Substitutions in a nanobody designed against an acyl carrier protein

The target was an acyl carrier protein from Rhodobacterales: MSSIATITTSIAKVRSDLDPEWLEPDTRMRADLGLTSIDLLNVLALVTQSIGKKIMYEPLLLPEGKPRAELTIGELAAFVDDNLDAAEPDVVAM

The starting nanobody, numbered sequentially along its chain, was: DVQLQESGGGLVQAGGSLRLSCAASGSLSIFKAWGWWRQAPGKEREFVARITDKGETYLADSVKGRFTISIDSAENTLALQMNRLKPEDTAVYYCFAFRRRMYWGQGTQVTVSS

The two are predicted to dock like this:
Amino acid sequence: MSSIATITTSIAKVRSDLDPEWLEPDTRMRADLGLTSIDLLNVLALVTQSIGKKIMYEPLLLPEGKPRAELTIGELAAFVDDNLDAAEPDVVAM
Amino acid sequence: DVQLQESGGGLVQAGGSLRLSCAASGSLSIFKAWGWWRQAPGKEREFVARITDKGETYLADSVKGRFTISIDSAENTLALQMNRLKPEDTAVYYCFAFRRRMYWGQGTQVTVSS
Repeated sequence: MSSIATITTSIAKVRSDLDPEWLEPDTRMRADLGLTSIDLLNVLALVTQSIGKKIMYEPLLLPEGKPRAELTIGELAAFVDDNLDAAEPDVVAM
Repeated sequence: DVQLQESGGGLVQAGGSLRLSCAASGSLSIFKAWGWWRQAPGKEREFVARITDKGETYLADSVKGRFTISIDSAENTLALQMNRLKPEDTAVYYCFAFRRRMYWGQGTQVTVSS
């Protein structure tokens, strides 16, 4: 399953009013879908669970230590893809 | 630029019925889906029901069997029929429409007295 498909499926699990087929890479999570900060954290948790690898989302959510105002599905997918190559057993799971 | 406005809210006794309507300033036919959310005081917004441009419906478990969603393209209105109302249904009800983004209505108060 692609990162885009994983993300859109996870969004629909948090937001049952949305169908994954309606969601596109340029869809803005706050401005287009009205996702709250709590919704986003729940989406990220579901993506992590589906992938089975721990991803450190801080660089995405706090670029240079500052909260970003907006996030597209495509930006999240690209971040996830970049982090799939990292050898990342959970420190606890090692 | 579509504006949505709910009507039909009010005070009703438990076990009673209400029908909410949502009027649009433009054609509702351009959207992929339409529906209703609600928000009770001090609670997060809660999904209630949606209907798609293919006529497929989905209702939250808490309202299945009691609420019915419909769209009347001839009158350009979205409706929510609410039967066997409970005090837990008390909330501000918002209609929405989706095409690439969400459009929200202003909200209408529904109060169900025990």

All structures and outcomes here are computed predictions, untested by experiment.

The first variant was R50K/Y58G/F96L. In the binder's CDR2, R50 lay against target W22 and Y58 against S16, while F96 in CDR3 met D17. With these substitutions, the binder was predicted to hold the target less firmly. It had no reliable placement, perhaps because three contacting side chains shrank at once, and the starting design remained the parent sequence.

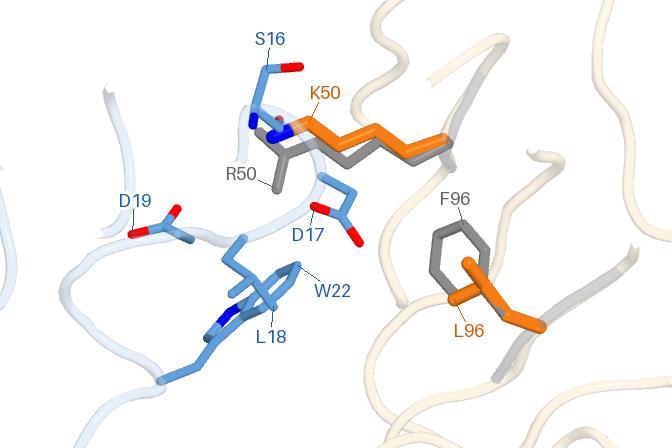
R50K and F96L overlaid on the earlier pose near target S16, D17 and W22, with old side chains gray, new ones orange and target residues blue. The close-ups each come from a single predicted structure, whose polar contacts are dashed; some don't hold up in repeat predictions, and the text doesn't count them.

T57I changed a CDR2 threonine that had no lasting contact with the target. Predicted binding was lower, and the substitution was dropped. The complex became uncertain, for reasons the contacts did not reveal.

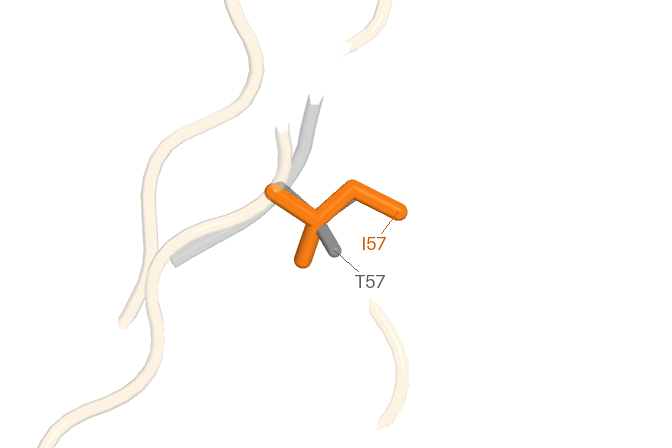
T57I overlaid on the earlier pose, with no target residue close enough to draw.

A33P/R100W replaced a CDR1 alanine resting on target W22 and a CDR3 arginine that formed salt bridges with E24 and D26. The pair hurt modelled binding and was discarded. No dependable pose emerged; proline may have strained the loop, or a bulky, neutral indole may have suited the acidic patch poorly.

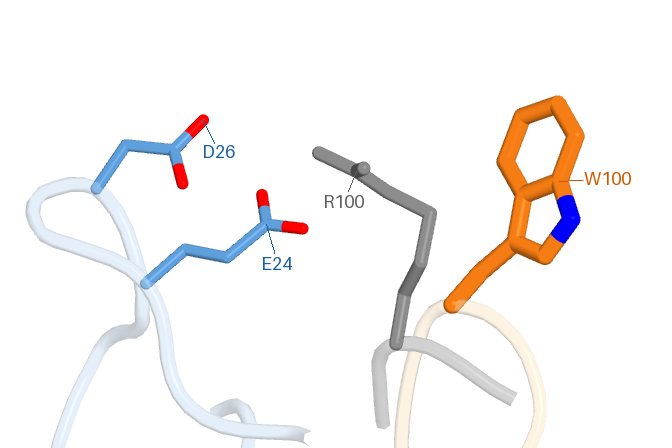
R100W overlaid on the earlier pose beside target E24 and D26.

W34K altered a CDR1 tryptophan with no persistent target contact. Following this substitution, the complex showed improved predicted binding, and the variant became the parent sequence. The lysine made no regular contact either, so any benefit was presumably indirect.

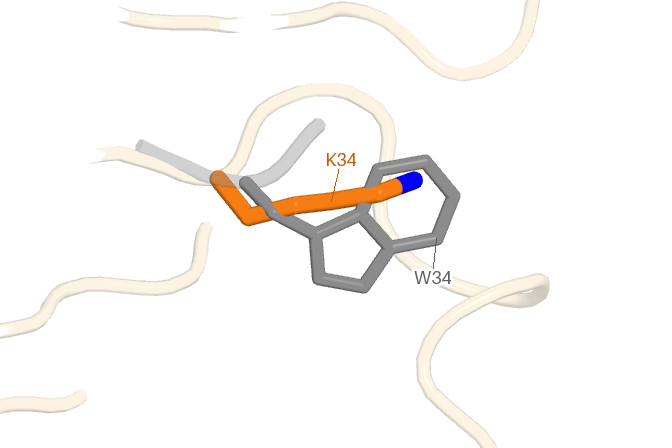
W34K, with no target residue near enough to show.

R50F/R101K changed R50, which now lay against target D17, and CDR3's R101, which met target D32. The binder was expected to hold the target much less firmly, and neither substitution was kept. It could not be placed with confidence. Lysine preserved the charge at 101, making the phenyl ring beside an aspartate the likelier culprit, though this was not isolated.

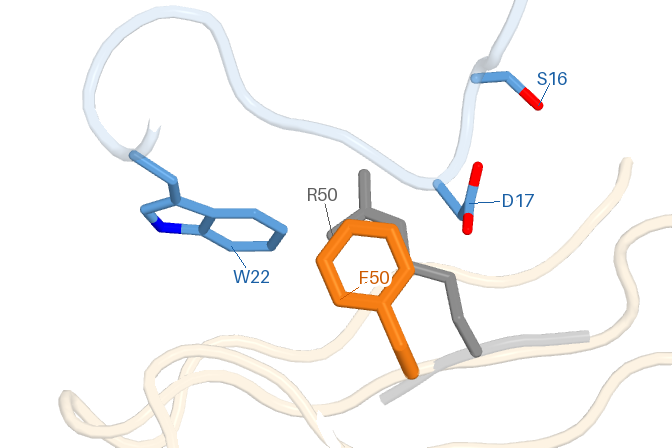
R50F with target S16, D17 and W22.

K32H replaced a CDR1 lysine that leaned on target W22. Computed binding was higher, and the histidine joined the parent sequence. It touched the same tryptophan, and its flat, compact ring may have fitted the indole better than a flexible, charged chain did.

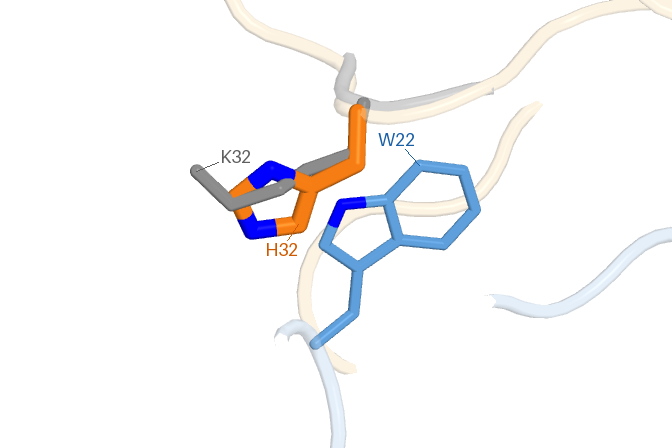
K32H beside target W22.

H32K/K34W/M102F reversed both accepted substitutions and altered M102 in CDR3. Binder H32 had touched target W22, K34 had no stable contact, and M102 had rested on target L33 while making a backbone-to-backbone hydrogen bond with target D32. The combination badly hurt predicted binding and was rejected. No clear pose remained. Since this was simply the starting design plus M102F, the rigid ring probably added to the cost of the reversions.

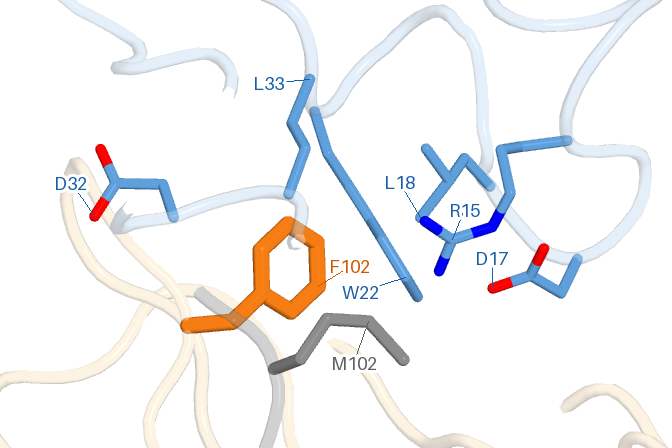
M102F among target R15, D17, L18, W22, D32 and L33.

M102K changed that methionine alone, at its contact with target D32 and L33. The modelled complex showed severely impaired binding, so methionine stayed. The binder's position became uncertain. Lysine could in principle make the same backbone bond, which suggested that the trouble was a charge against the leucine.

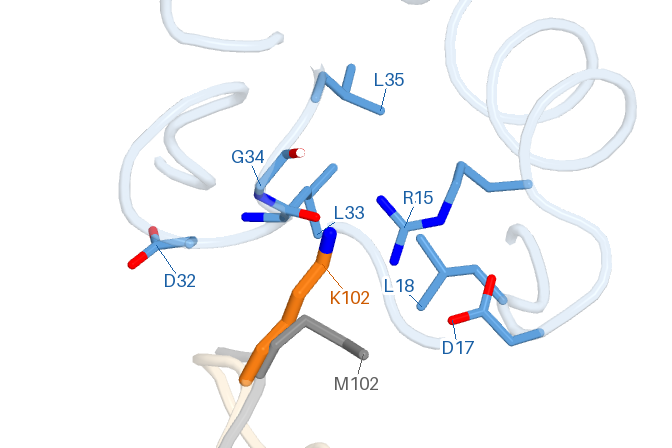
M102K overlaid on the earlier pose near target L18, D32 and L33.

F98L altered the CDR3 phenylalanine nestled against target L18, W22 and L33. With leucine there, the binder was predicted to hold the target far less firmly, and the parent sequence stood. No convincing pose was found. Leucine is hydrophobic too, but probably lacked the reach and flat face to cover this patch.

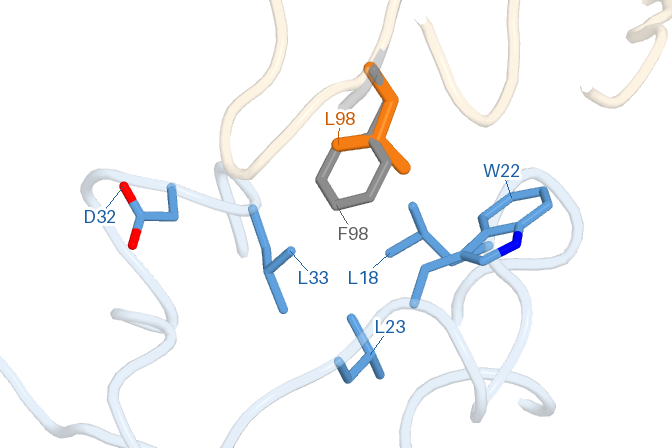
F98L overlaid on the earlier pose near target L18, W22 and L33.

R50E/Y58F changed R50, by now only grazing target S16 and D17, and Y58, which lay on S16. Expected binding was much lower, and the pair was set aside. The complex was poorly defined. Glutamate may have been repelled by D17, although the loss of the tyrosine hydroxyl could also have mattered.

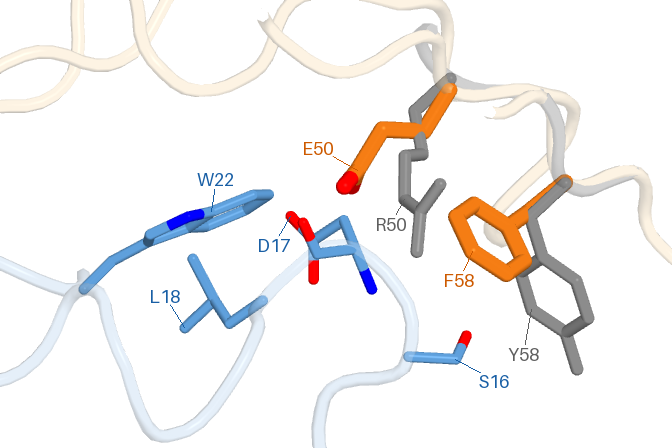
R50E and Y58F overlaid on the earlier pose near target S16, D17 and W22.

Y58E/R100K/R101K replaced the tyrosine on target S16, the arginine salt-bridged to D26 and the arginine against target D32. Together they helped predicted binding, and all three were carried forward. E58 only brushed S16, K100 lightly touched target E24, T27 and D32, and K101 kept the D32 contact. Both lysines preserved positive charge near acidic residues, but these mostly lighter contacts did not explain the gain.

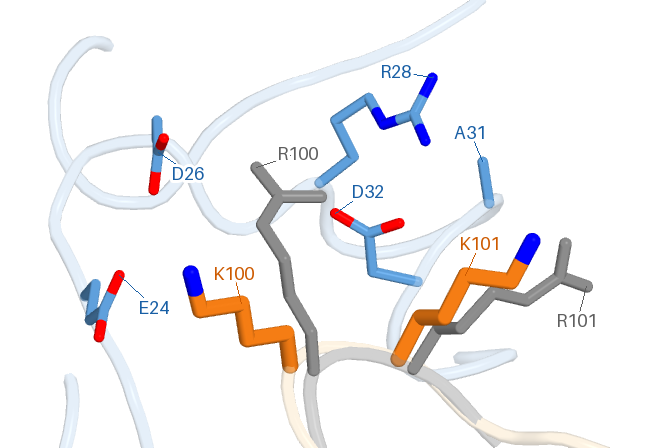
R100K and R101K near target E24, D26 and D32.

R50M changed the arginine alone, which was again resting on target D17. The complex showed impaired computed binding, and arginine was retained. Methionine still reached D17, suggesting that touching the aspartate was not enough and that arginine's charged, polar tip contributed.

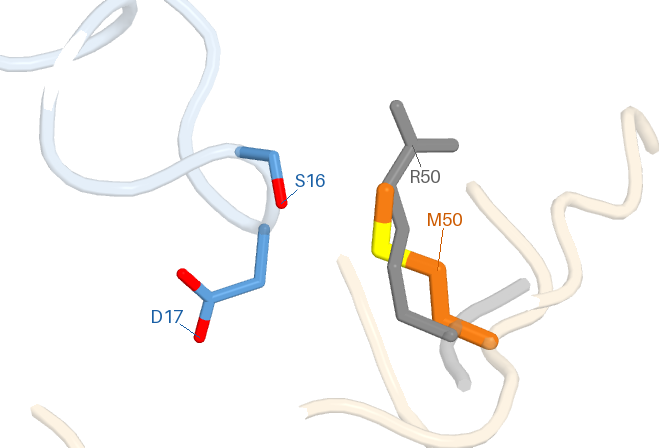
R50M beside target S16 and D17.

F98W enlarged the ring that sat against target L18, W22 and L33. The binder was modelled as holding the target much less firmly, so phenylalanine remained. There was no trustworthy pose. With both a smaller and a larger side chain faring badly, the site appeared to demand a close fit.

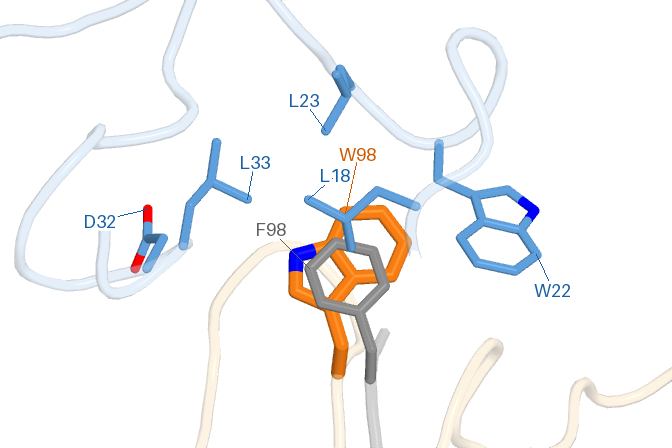
F98W among target L18, W22 and L33.

M102H replaced the methionine that was backbone-bonded to target D32 and lay on L33. Predicted binding was far lower, and the variant was discarded. Its placement was again unreliable. Taken with phenylalanine and lysine, this suggested that the position needed a side chain both flexible and nonpolar.

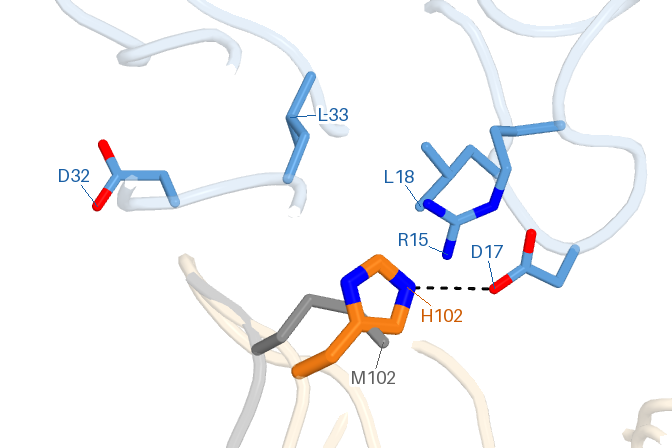
M102H near target L18, D32 and L33.

A33G/F96S trimmed the binder's alanine on target W22 and its phenylalanine on D17. The pair helped modelled binding and became part of the parent sequence. G33 only skimmed W22, S96 made no consistent contact, and framework W37 lost its hydrogen bond to D17. These losses did not account for the improvement; relief of crowding was possible, but neither substitution was tested alone.

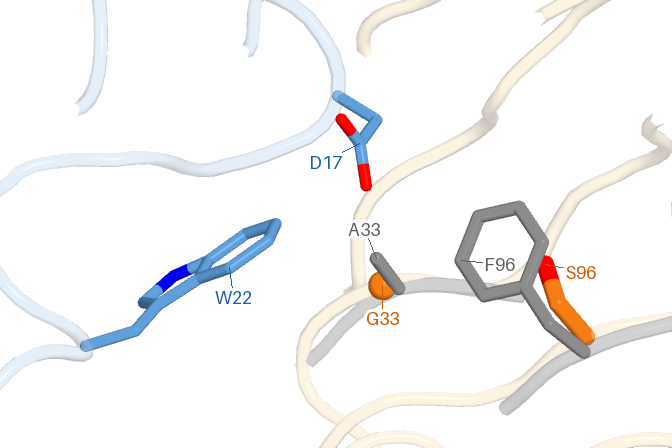
A33G and F96S with target D17 and W22.

I30T/H32Y/E58T changed a CDR1 isoleucine with no regular target contact, the histidine on target W22 and the glutamate grazing S16. The complex showed impaired predicted binding, and none of the three was kept. T30 stayed clear of the target, Y32 still lay on W22 and T58 still grazed S16, leaving no evident cause.

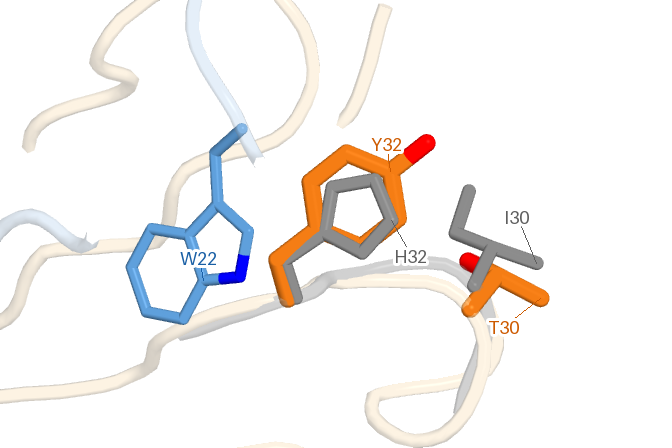
H32Y and I30T, with target W22.

G33D replaced the binder glycine that skimmed target W22. With it, the binder was predicted to hold the target far less firmly, and glycine stayed. The pose became uncertain, plausibly because a carboxylate was crowded against the indole and not far from target D17.

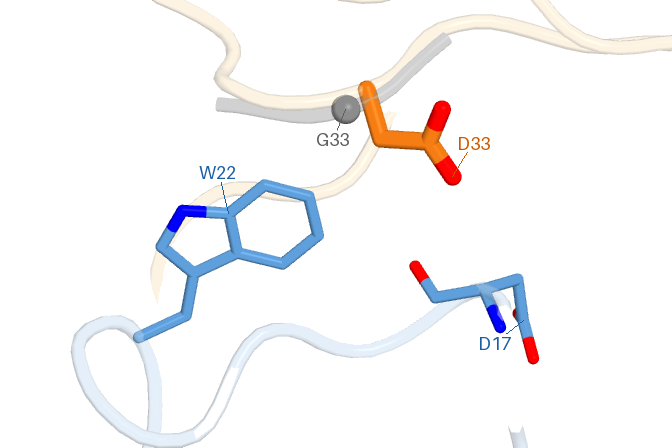
G33D near target D17 and W22.

The best design overall carried K32H/A33G/W34K/Y58E/F96S/R100K/R101K. It had a confidently modelled interface and far better predicted binding than the start.

Its sequence was: DVQLQESGGGLVQAGGSLRLSCAASGSLSIFHGKGWWRQAPGKEREFVARITDKGETELADSVKGRFTISIDSAENTLALQMNRLKPEDTAVYYCSAFRKKMYWGQGTQVTVSS

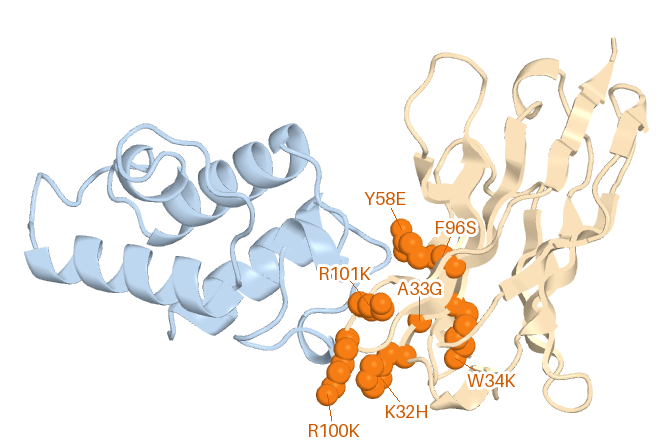
The final complex, with the target pale blue, the binder pale orange and side chains that differ from the start as orange spheres.

For this target, the predictions favored a closely fitted hydrophobic center: binder F98 against target L18, W22 and L33, and M102 on L33 with its backbone bonded to target D32. Around target W22 they favored a compact ring at binder position 32 and very little side chain at 33, alongside the untested T52. Target D17 was met by R50 and the unchanged framework aromatics W37 and F47, with W37 also touching R15. Lysines at binder positions 100 and 101 suited the acidic edge, and K34 and T57 were preferred despite lacking steady contacts, while large aromatics at 58 and 96 were dispensable in the combinations kept. The predictions argued against resizing F98, putting a ring or charge at 102, removing the arginine at 50, or placing an acid at binder position 33.